Engineer: One aspartate stands out at this site, in a target loop just after a phenylalanine and a tryptophan. The target is a bacterial DUF6892 domain-containing protein: MDKPTQFQDFNFKLAVIQVLMYEQELLQPAFSLRAFAKTYQGRRIDIEKDGYDIIPEVRDYFLALEIPAALLTQVEEIYQDGGDDIYHHLYPFWDGEDETFTITSTADLALLPNLRKMTLFYDDREEMIAQFQAQGIETDYC

The starting design is a 64-residue minibinder: QRLSKAELAERIIERARKIPPPAASAYKMVRNILEDAGDVDEETKRRLIEEARRLEEEYRAARQ

The predicted pose of the binder on its target:
């Protein structure tokens, strides 16, 4: 009970946070990179310089973020979009051309009892669609 | 060598012209990159954001 995160795939967790925090506004407060960088006491976070990769302190924030189980039941559809808020907060200048945010495991479906549909980033056609479909999830690439 | 924010926006726009779905992503991605970019003049920001917006409109019209 002292381990707040249960996700095995961080990118799956990010997609869930996108739904709960930014689309449904159920997971509060909403994270803002600009607000975080202004108040962060560790190192100077310079978005103009640091935004060309995942900002490690933001990654650490989302890795540690606890999601109440009651909220996880509210996730019925995931639609990954290159313009989603969460990817911009982690990686301001991400151009969508790589697999940085690609989901590669179905294991976290066990955490999402009401999830029925997923639209996913490309995964070089390595069968993630088929694996999710085999678990009863309507799945397409975006 | 790092691409400038304007060059990143231009790459996103060009990709969306060639591979239209999802053109809606291109608009939001370009806007996110450029909205507060200090190294890009306002005329260039407006032009690139508007170009990405027009691609989104074209994509939506084609699907209706």
């Amino acid at each position: 009970m002292d381990k707040p995160t249960q996700f095995q795939d961080f990118n799956f967790k990010l997609a869930v946070i996108q739904v709960l925090m930014y689309e449904q506004e159920l997971l509060q407060p909403a994270f803002s990179l600009r607000a975080f960088a202004k108040t962060y006491q560790g190192r100077r976070i310079d978005i103009e310089k640091d935004g060309y990769d995942i900002i490690p302190e933001v990654r650490d924030y989302f890795l540690a973020l606890e999601i109440p189980a009651a909220l996880l039941t509210q996730v019925e559809e995931i639609y990954q979009d290159g313009g989603d808020d969460i990817y911009h907060h982690l990686y301001p200048f991400w151009d969508g051309e790589d697999e940085t945010f690609t989901i590669t495991s179905t294991a976290d479906l066990a955490l999402l009892p009401n999830l029925r549909k997923m639209t996913l980033f490309y995964d070089d056609r390595e069968e993630m669609i088929a694996q999710f479909q085999a678990q009863g999830i309507e799945t397409d690439y975006c | 060598q790092r691409l400038s924010k304007a060059e990143l926006a231009e790459r996103i726009i060009e990709r969306a012209r060639k591979i239209p779905p999802p053109a809606a992503s291109a608009y939001k991605m370009v806007r996110n990159i450029l909205e507060d970019a200090g190294d890009v003049d306002e005329e260039t920001k407006r032009r690139l954001i508007e170009e990405a917006r027009r691609l989104e409109e074209e994509y939506r019209a084609a699907r209706q």

Analyst: That is target D95, on a largely acidic surface facing the binder's first two helices. Every structure and outcome here is computed rather than measured, and may be mistaken. Each mutant is compared with the baseline, the best design so far.

Engineer: What's the likely effect of L8E, N32S and G38P in the binder?

Analyst: Likely a large loss in binding. In the baseline, L8 in helix 1 rests on target D95, N32 in helix 2 on H88, and the loop backbone at G38 hydrogen-bonds to E48. The mutant has no reliable pose. Glutamate might repel D95, but the substitutions can't be separated.

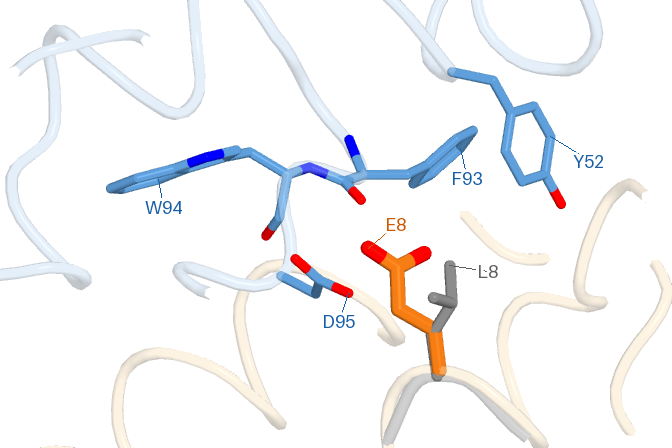
L8E laid onto the baseline pose near target F93 and D95, with the old side chain gray, the new one orange and target residues blue. The close-ups each come from a single predicted structure, whose polar contacts are dashed; the text goes by what most predictions agree on, which may be fewer bonds.

Engineer: In the model, do R2V, I33V and D39E tighten or loosen the complex?

Analyst: They loosen the modelled complex. Loop position 2 still touches target Y52, position 33 in helix 2 still meets F93, and loop position 39 remains an acid beside E48. The contacts don't explain the loss.

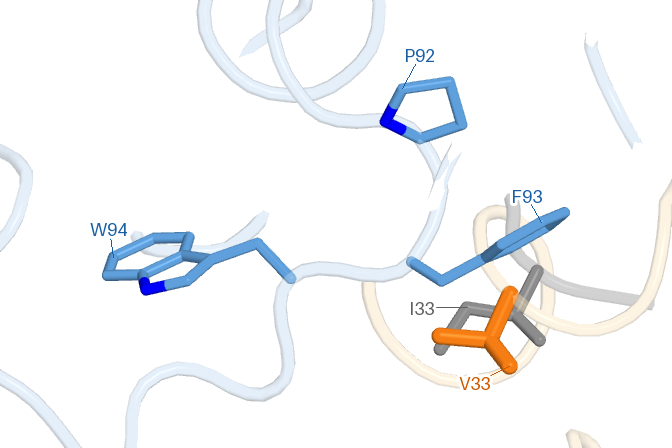
I33V beside target P92, F93 and W94.

Engineer: Does M29Q give better affinity than the baseline?

Analyst: No, poorer predicted affinity. M29 in helix 2 lies against target G82 and D95, while glutamine keeps only G82. Methionine's flexible, nonpolar chain probably fits between these loops better.

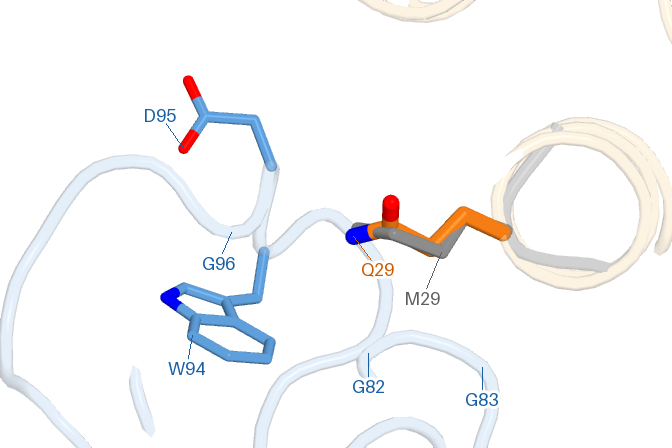
M29Q near target G82 and D95.

Engineer: How does the mutant with K5M, S25A and D39I compare?

Analyst: It is predicted to fall far short. In helix 1, M5 keeps target F93 but loses lysine's salt bridge to E48. In helix 2, A25 cannot hydrogen-bond to D81 as serine does, and K28 loses its bridge to D85. Those losses may outweigh new hydrogen bonds, including one from I39's backbone to E48.

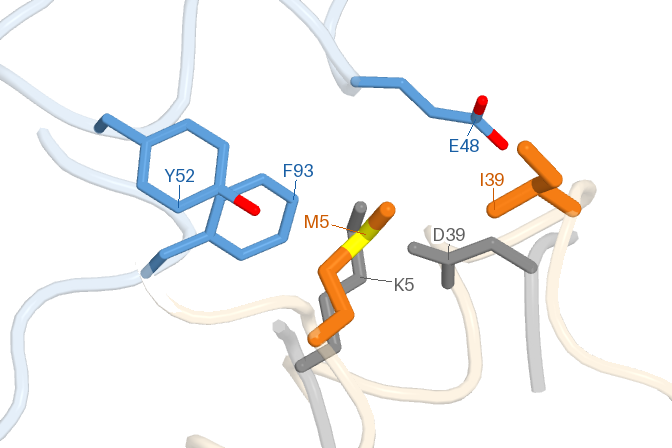
K5M and D39I with target E48, Y52 and F93.

Engineer: What's the likely effect of R11Y, S25A and D39V?

Analyst: Likely a loss in binding. Position 11 in helix 1 trades a salt bridge with target D95 for a hydrogen bond to E97. The S25 bond to D81 and the K28 bridge to D85 go again. V39 removes the like charge beside E48, apparently without compensating.

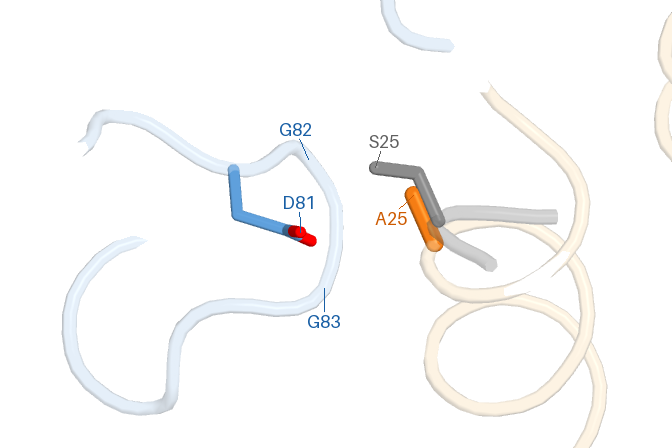
S25A beside target D81, G82 and G83.

Engineer: Does I12W tighten or loosen the modelled complex?

Analyst: It loosens it. I12 in helix 1 rests on target D95. Tryptophan also reaches G82, G96 and the W94 backbone, but binder R11 and M29 lose D95, and K28 loses its hydrogen bond to G83. The large ring seems to crowd its neighbours.

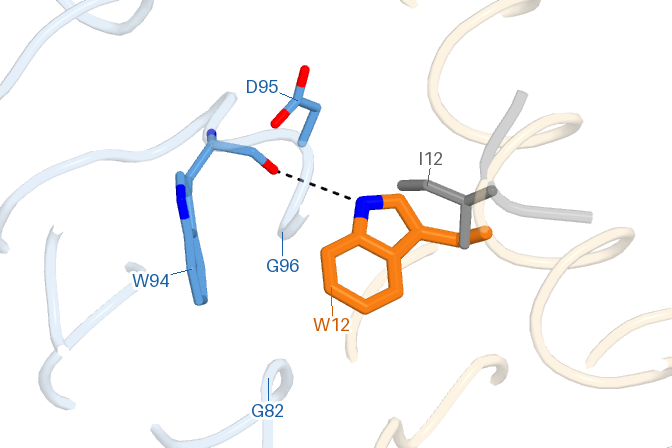
I12W among target G82, W94, D95 and G96.

Engineer: Do N32H, G38D and E56Y improve affinity?

Analyst: No, predicted affinity is about equal, so the baseline stays. H32 keeps target H88 and adds hydrogen bonds to G83 and D85, while K28 loses its bonds to both. D38 replaces a backbone bond to E48 with a nearby like charge. Position 56 in helix 3 has no lasting contact either way. Gains and losses may cancel.

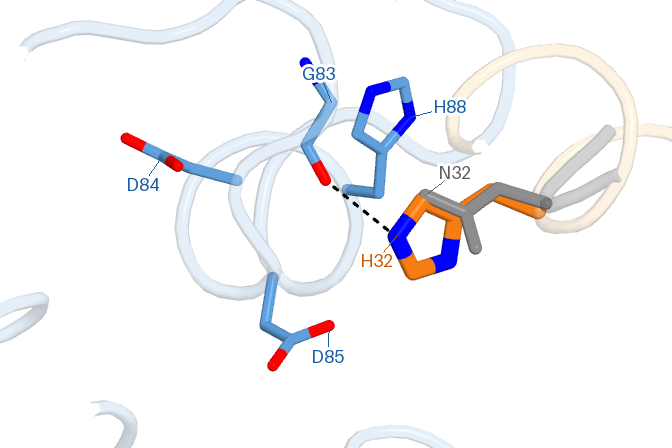
N32H with target G83, D85 and H88.

Engineer: How does the mutant with P22F, N32H and G38K compare?

Analyst: It is predicted to outperform the baseline, and replaces it. Position 22 in helix 2 moves from target C142 to G96. H32 again keeps H88 and bonds to the G83 backbone, as K28 shifts its salt bridging from D85 to D81 and D84. K38 makes no lasting contact, but binder D39 no longer sits by E48, and R11 gains a bridge to E97. No substitution earns the credit alone.

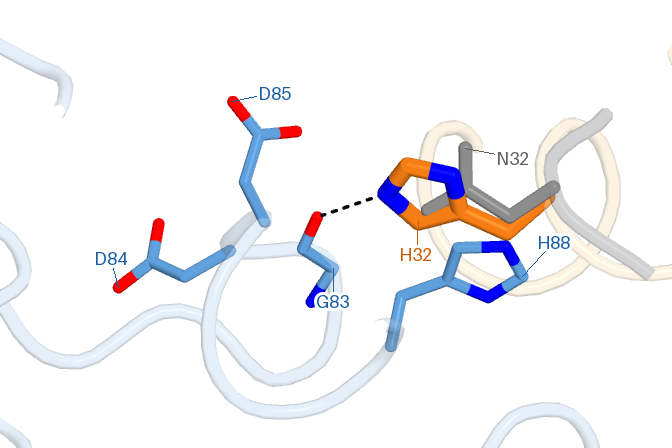
N32H with target G83 and H88.

Engineer: What's the likely effect of R15V, A24M and K28F on this new baseline?

Analyst: Likely a large loss, with no dependable pose. In the baseline, R15 in helix 1 bridges to target E97 and bonds to the D95 backbone, A24 in helix 2 touches C142, and K28 pairs with D81 and D84. Stripping positive charges from an acid-facing surface is a plausible cause.

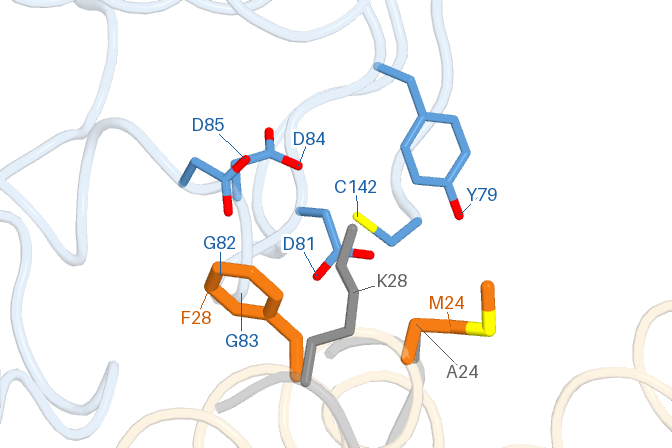
K28F and A24M laid onto the baseline pose near target D81, D84 and C142.

Engineer: Do R2P, P21I and I33V tighten or loosen the modelled complex?

Analyst: They loosen it greatly, leaving the placement uncertain. Baseline R2 bonds to the target's K49 backbone and touches Y52, P21 in helix 2 meets Y122, and I33 meets F93. Proline cannot donate hydrogen bonds as arginine does, though any of these substitutions could matter.

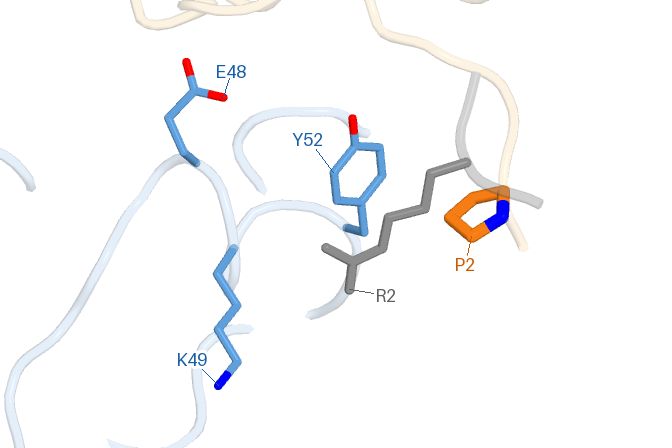
R2P near target E48, K49 and Y52.

Engineer: Does I19M improve affinity?

Analyst: No, predicted affinity is about equal, and it isn't kept. Either nonpolar side chain at this loop position rests on target Y122. Elsewhere, binder K5 and K38 gain hydrogen bonds while R11 and K28 lose salt bridges.

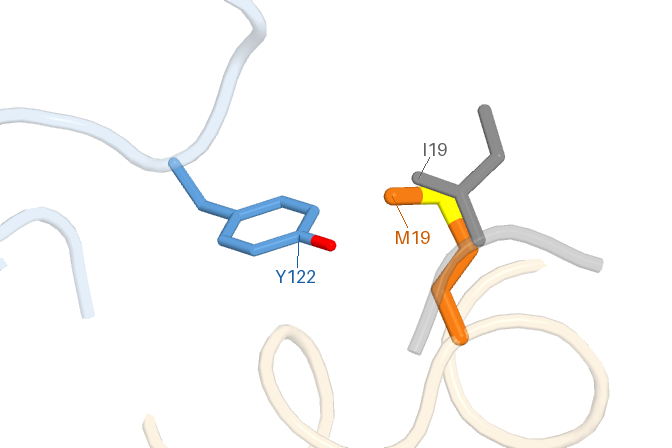
I19M beside target Y122.

Engineer: How does the mutant with F22G, K28F and M29K compare?

Analyst: It is predicted to fall far short, without a credible pose. Glycine removes the ring lying on target G96, phenylalanine cannot pair with D81 and D84, and lysine puts charge where M29 nestles against G82, W94 and D95. Each could contribute.

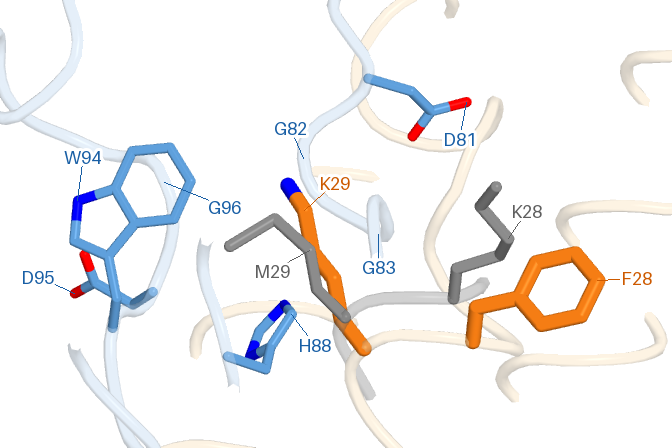
M29K and K28F near target D81, G82, W94 and D95.

Engineer: What's the likely effect of L3T, R15S and M29A?

Analyst: Likely a large loss, and the pose is unresolved. L3, in the opening loop, bonds to target Y52 through its backbone, which threonine could also do. The likelier costs are R15's bridge to E97 and M29's fit against G82, W94 and D95.

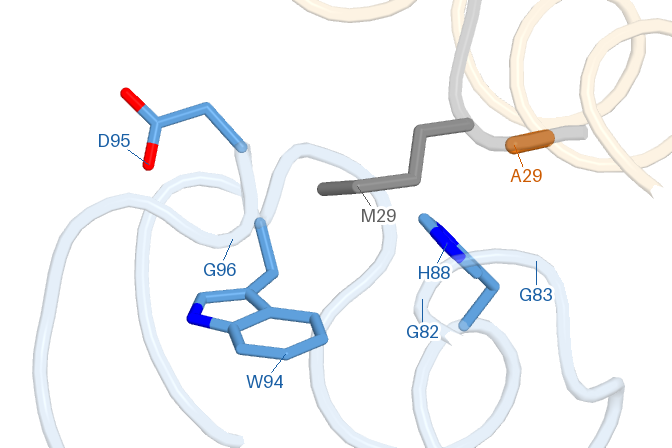
M29A near target G82, W94 and D95.

Engineer: Do R2G, R11H and K28R tighten or loosen the modelled complex?

Analyst: They loosen it. G2 lets go of target K49 and Y52. H11 hydrogen-bonds to E97 but lacks arginine's bridges to D95 and E97. R28 keeps D84 and bonds to the G83 backbone, yet loses D81. Weaker charge pairing may be part of the cost.

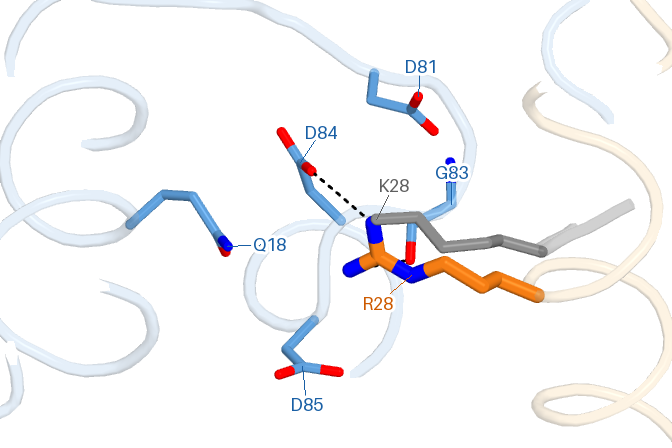
K28R with target D81, G83 and D84.

Engineer: Do I12V, K28M and R63Y improve affinity?

Analyst: No, predicted affinity is far poorer, with no trustworthy pose. Valine shortens the side chain resting on target D95. Methionine lacks the charge K28 offers D81 and D84, and tyrosine lacks the charge that R63, in helix 3, offers D140. Lost salt bridges are again a reasonable suspect.

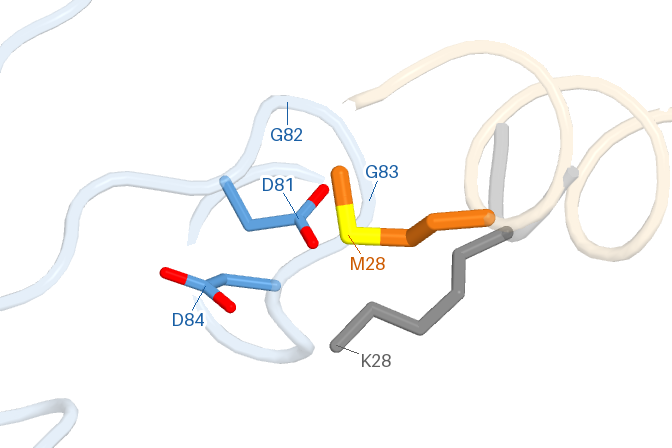
K28M laid onto the baseline pose near target D81, G83 and D84.

Engineer: How does the Y59I mutant compare?

Analyst: It is predicted to match the baseline closely, and isn't adopted. Y59 in helix 3 touches target C142 and bonds to its backbone, whereas isoleucine has no lasting contact. That contact seems dispensable, though binder K38 picking up E48 may offset it.

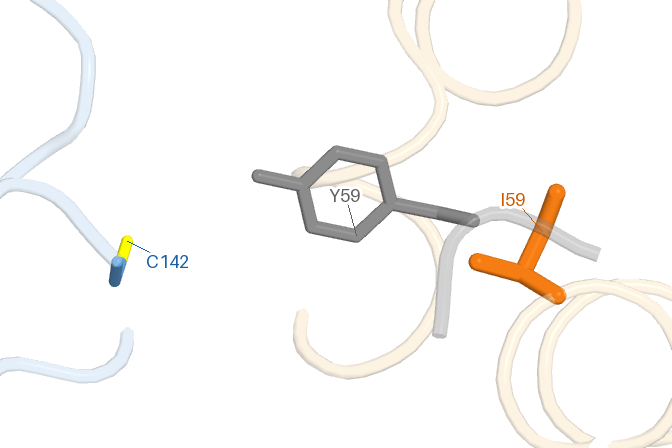
Y59I near target C142.

Engineer: What's the likely effect of L3I, K28M and H32S?

Analyst: Likely a large loss, with no settled pose. Isoleucine could preserve L3's backbone bond to target Y52. However, M28 cannot bridge to D81 and D84, and serine may be too short for H32's contacts with G83 and H88, so helix 2 perhaps loses its hold.

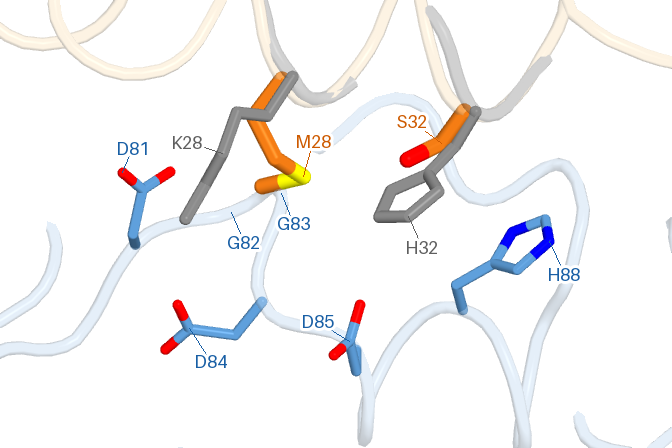
K28M and H32S laid onto the baseline pose near target D81, G83, D84 and H88.

Engineer: Do M29K, D36E and E56Y tighten or loosen the modelled complex?

Analyst: They loosen it. K29 keeps target G82 and D95 but loses W94. In the loop, E36 forms a salt bridge with target R34, which D36 only grazes, and Y56 remains without a stable partner. The loss fits a preference for methionine at 29, without isolating it.

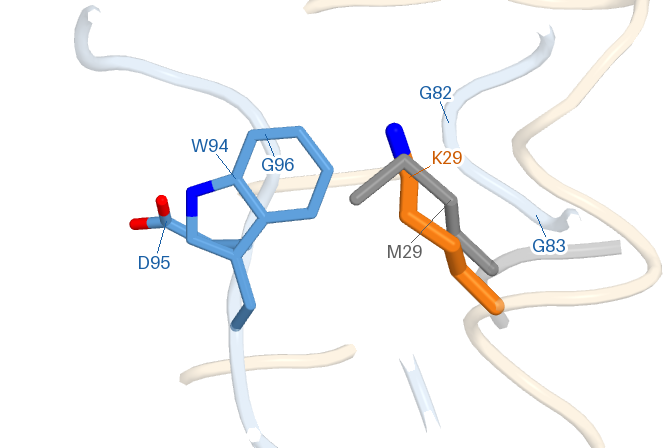
M29K near target G82, W94 and D95.

Engineer: Does L8R improve affinity?

Analyst: Yes, predicted affinity is better, and it is kept. In this baseline, L8 only brushes target Y52, F93 and D95. Arginine lies against F93 and D95 and hydrogen-bonds to the F93 backbone. Binder K5 gains a bond to Y52, though R2 and L3 lose their hydrogen bonds. Arginine's reach and charge probably suit this acidic loop.

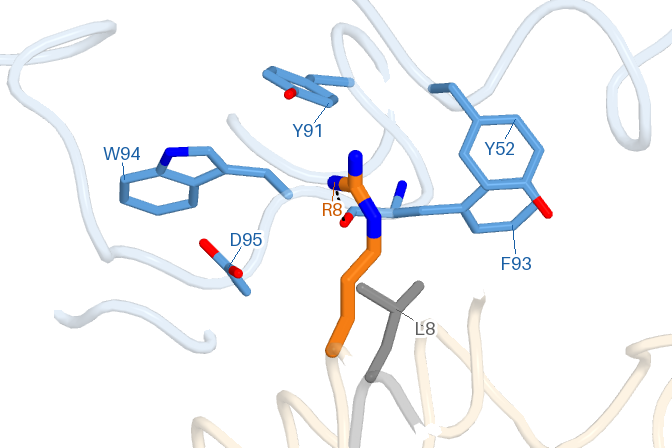
L8R with target Y52, F93 and D95.

Engineer: Which design is best overall?

Analyst: The one carrying L8R, P22F, N32H and G38K. It is predicted to bind far better than the start, with a confidently modelled interface: QRLSKAERAERIIERARKIPPFAASAYKMVRHILEDAKDVDEETKRRLIEEARRLEEEYRAARQ

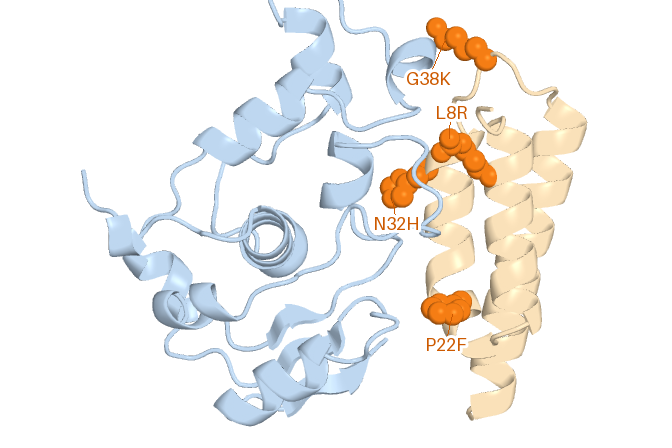
The final complex, with the target pale blue, the binder pale orange and side chains that differ from the start as orange spheres.

Engineer: What does this target want from a binder?

Analyst: The predictions favor long, positive side chains along helix 1: K5 for target E48, R8 against F93 and D95, R11 for D95 and E97, and R15 for E97. They favor nonpolar packing from I12 on D95, M29 on G82, W94 and D95, and I33 on F93. On helix 2, S25 bonds to D81, K28 lies on G83 among the aspartates, and H32 spans G83 and H88, while loop residue D36 pairs with target R34.

The clearest things to avoid are tryptophan at 12 and glutamine at 29, each predicted to weaken binding on its own. Every mutant with a nonpolar residue at 28 or without arginine at 15 also fares much worse in the predictions, though always alongside other substitutions.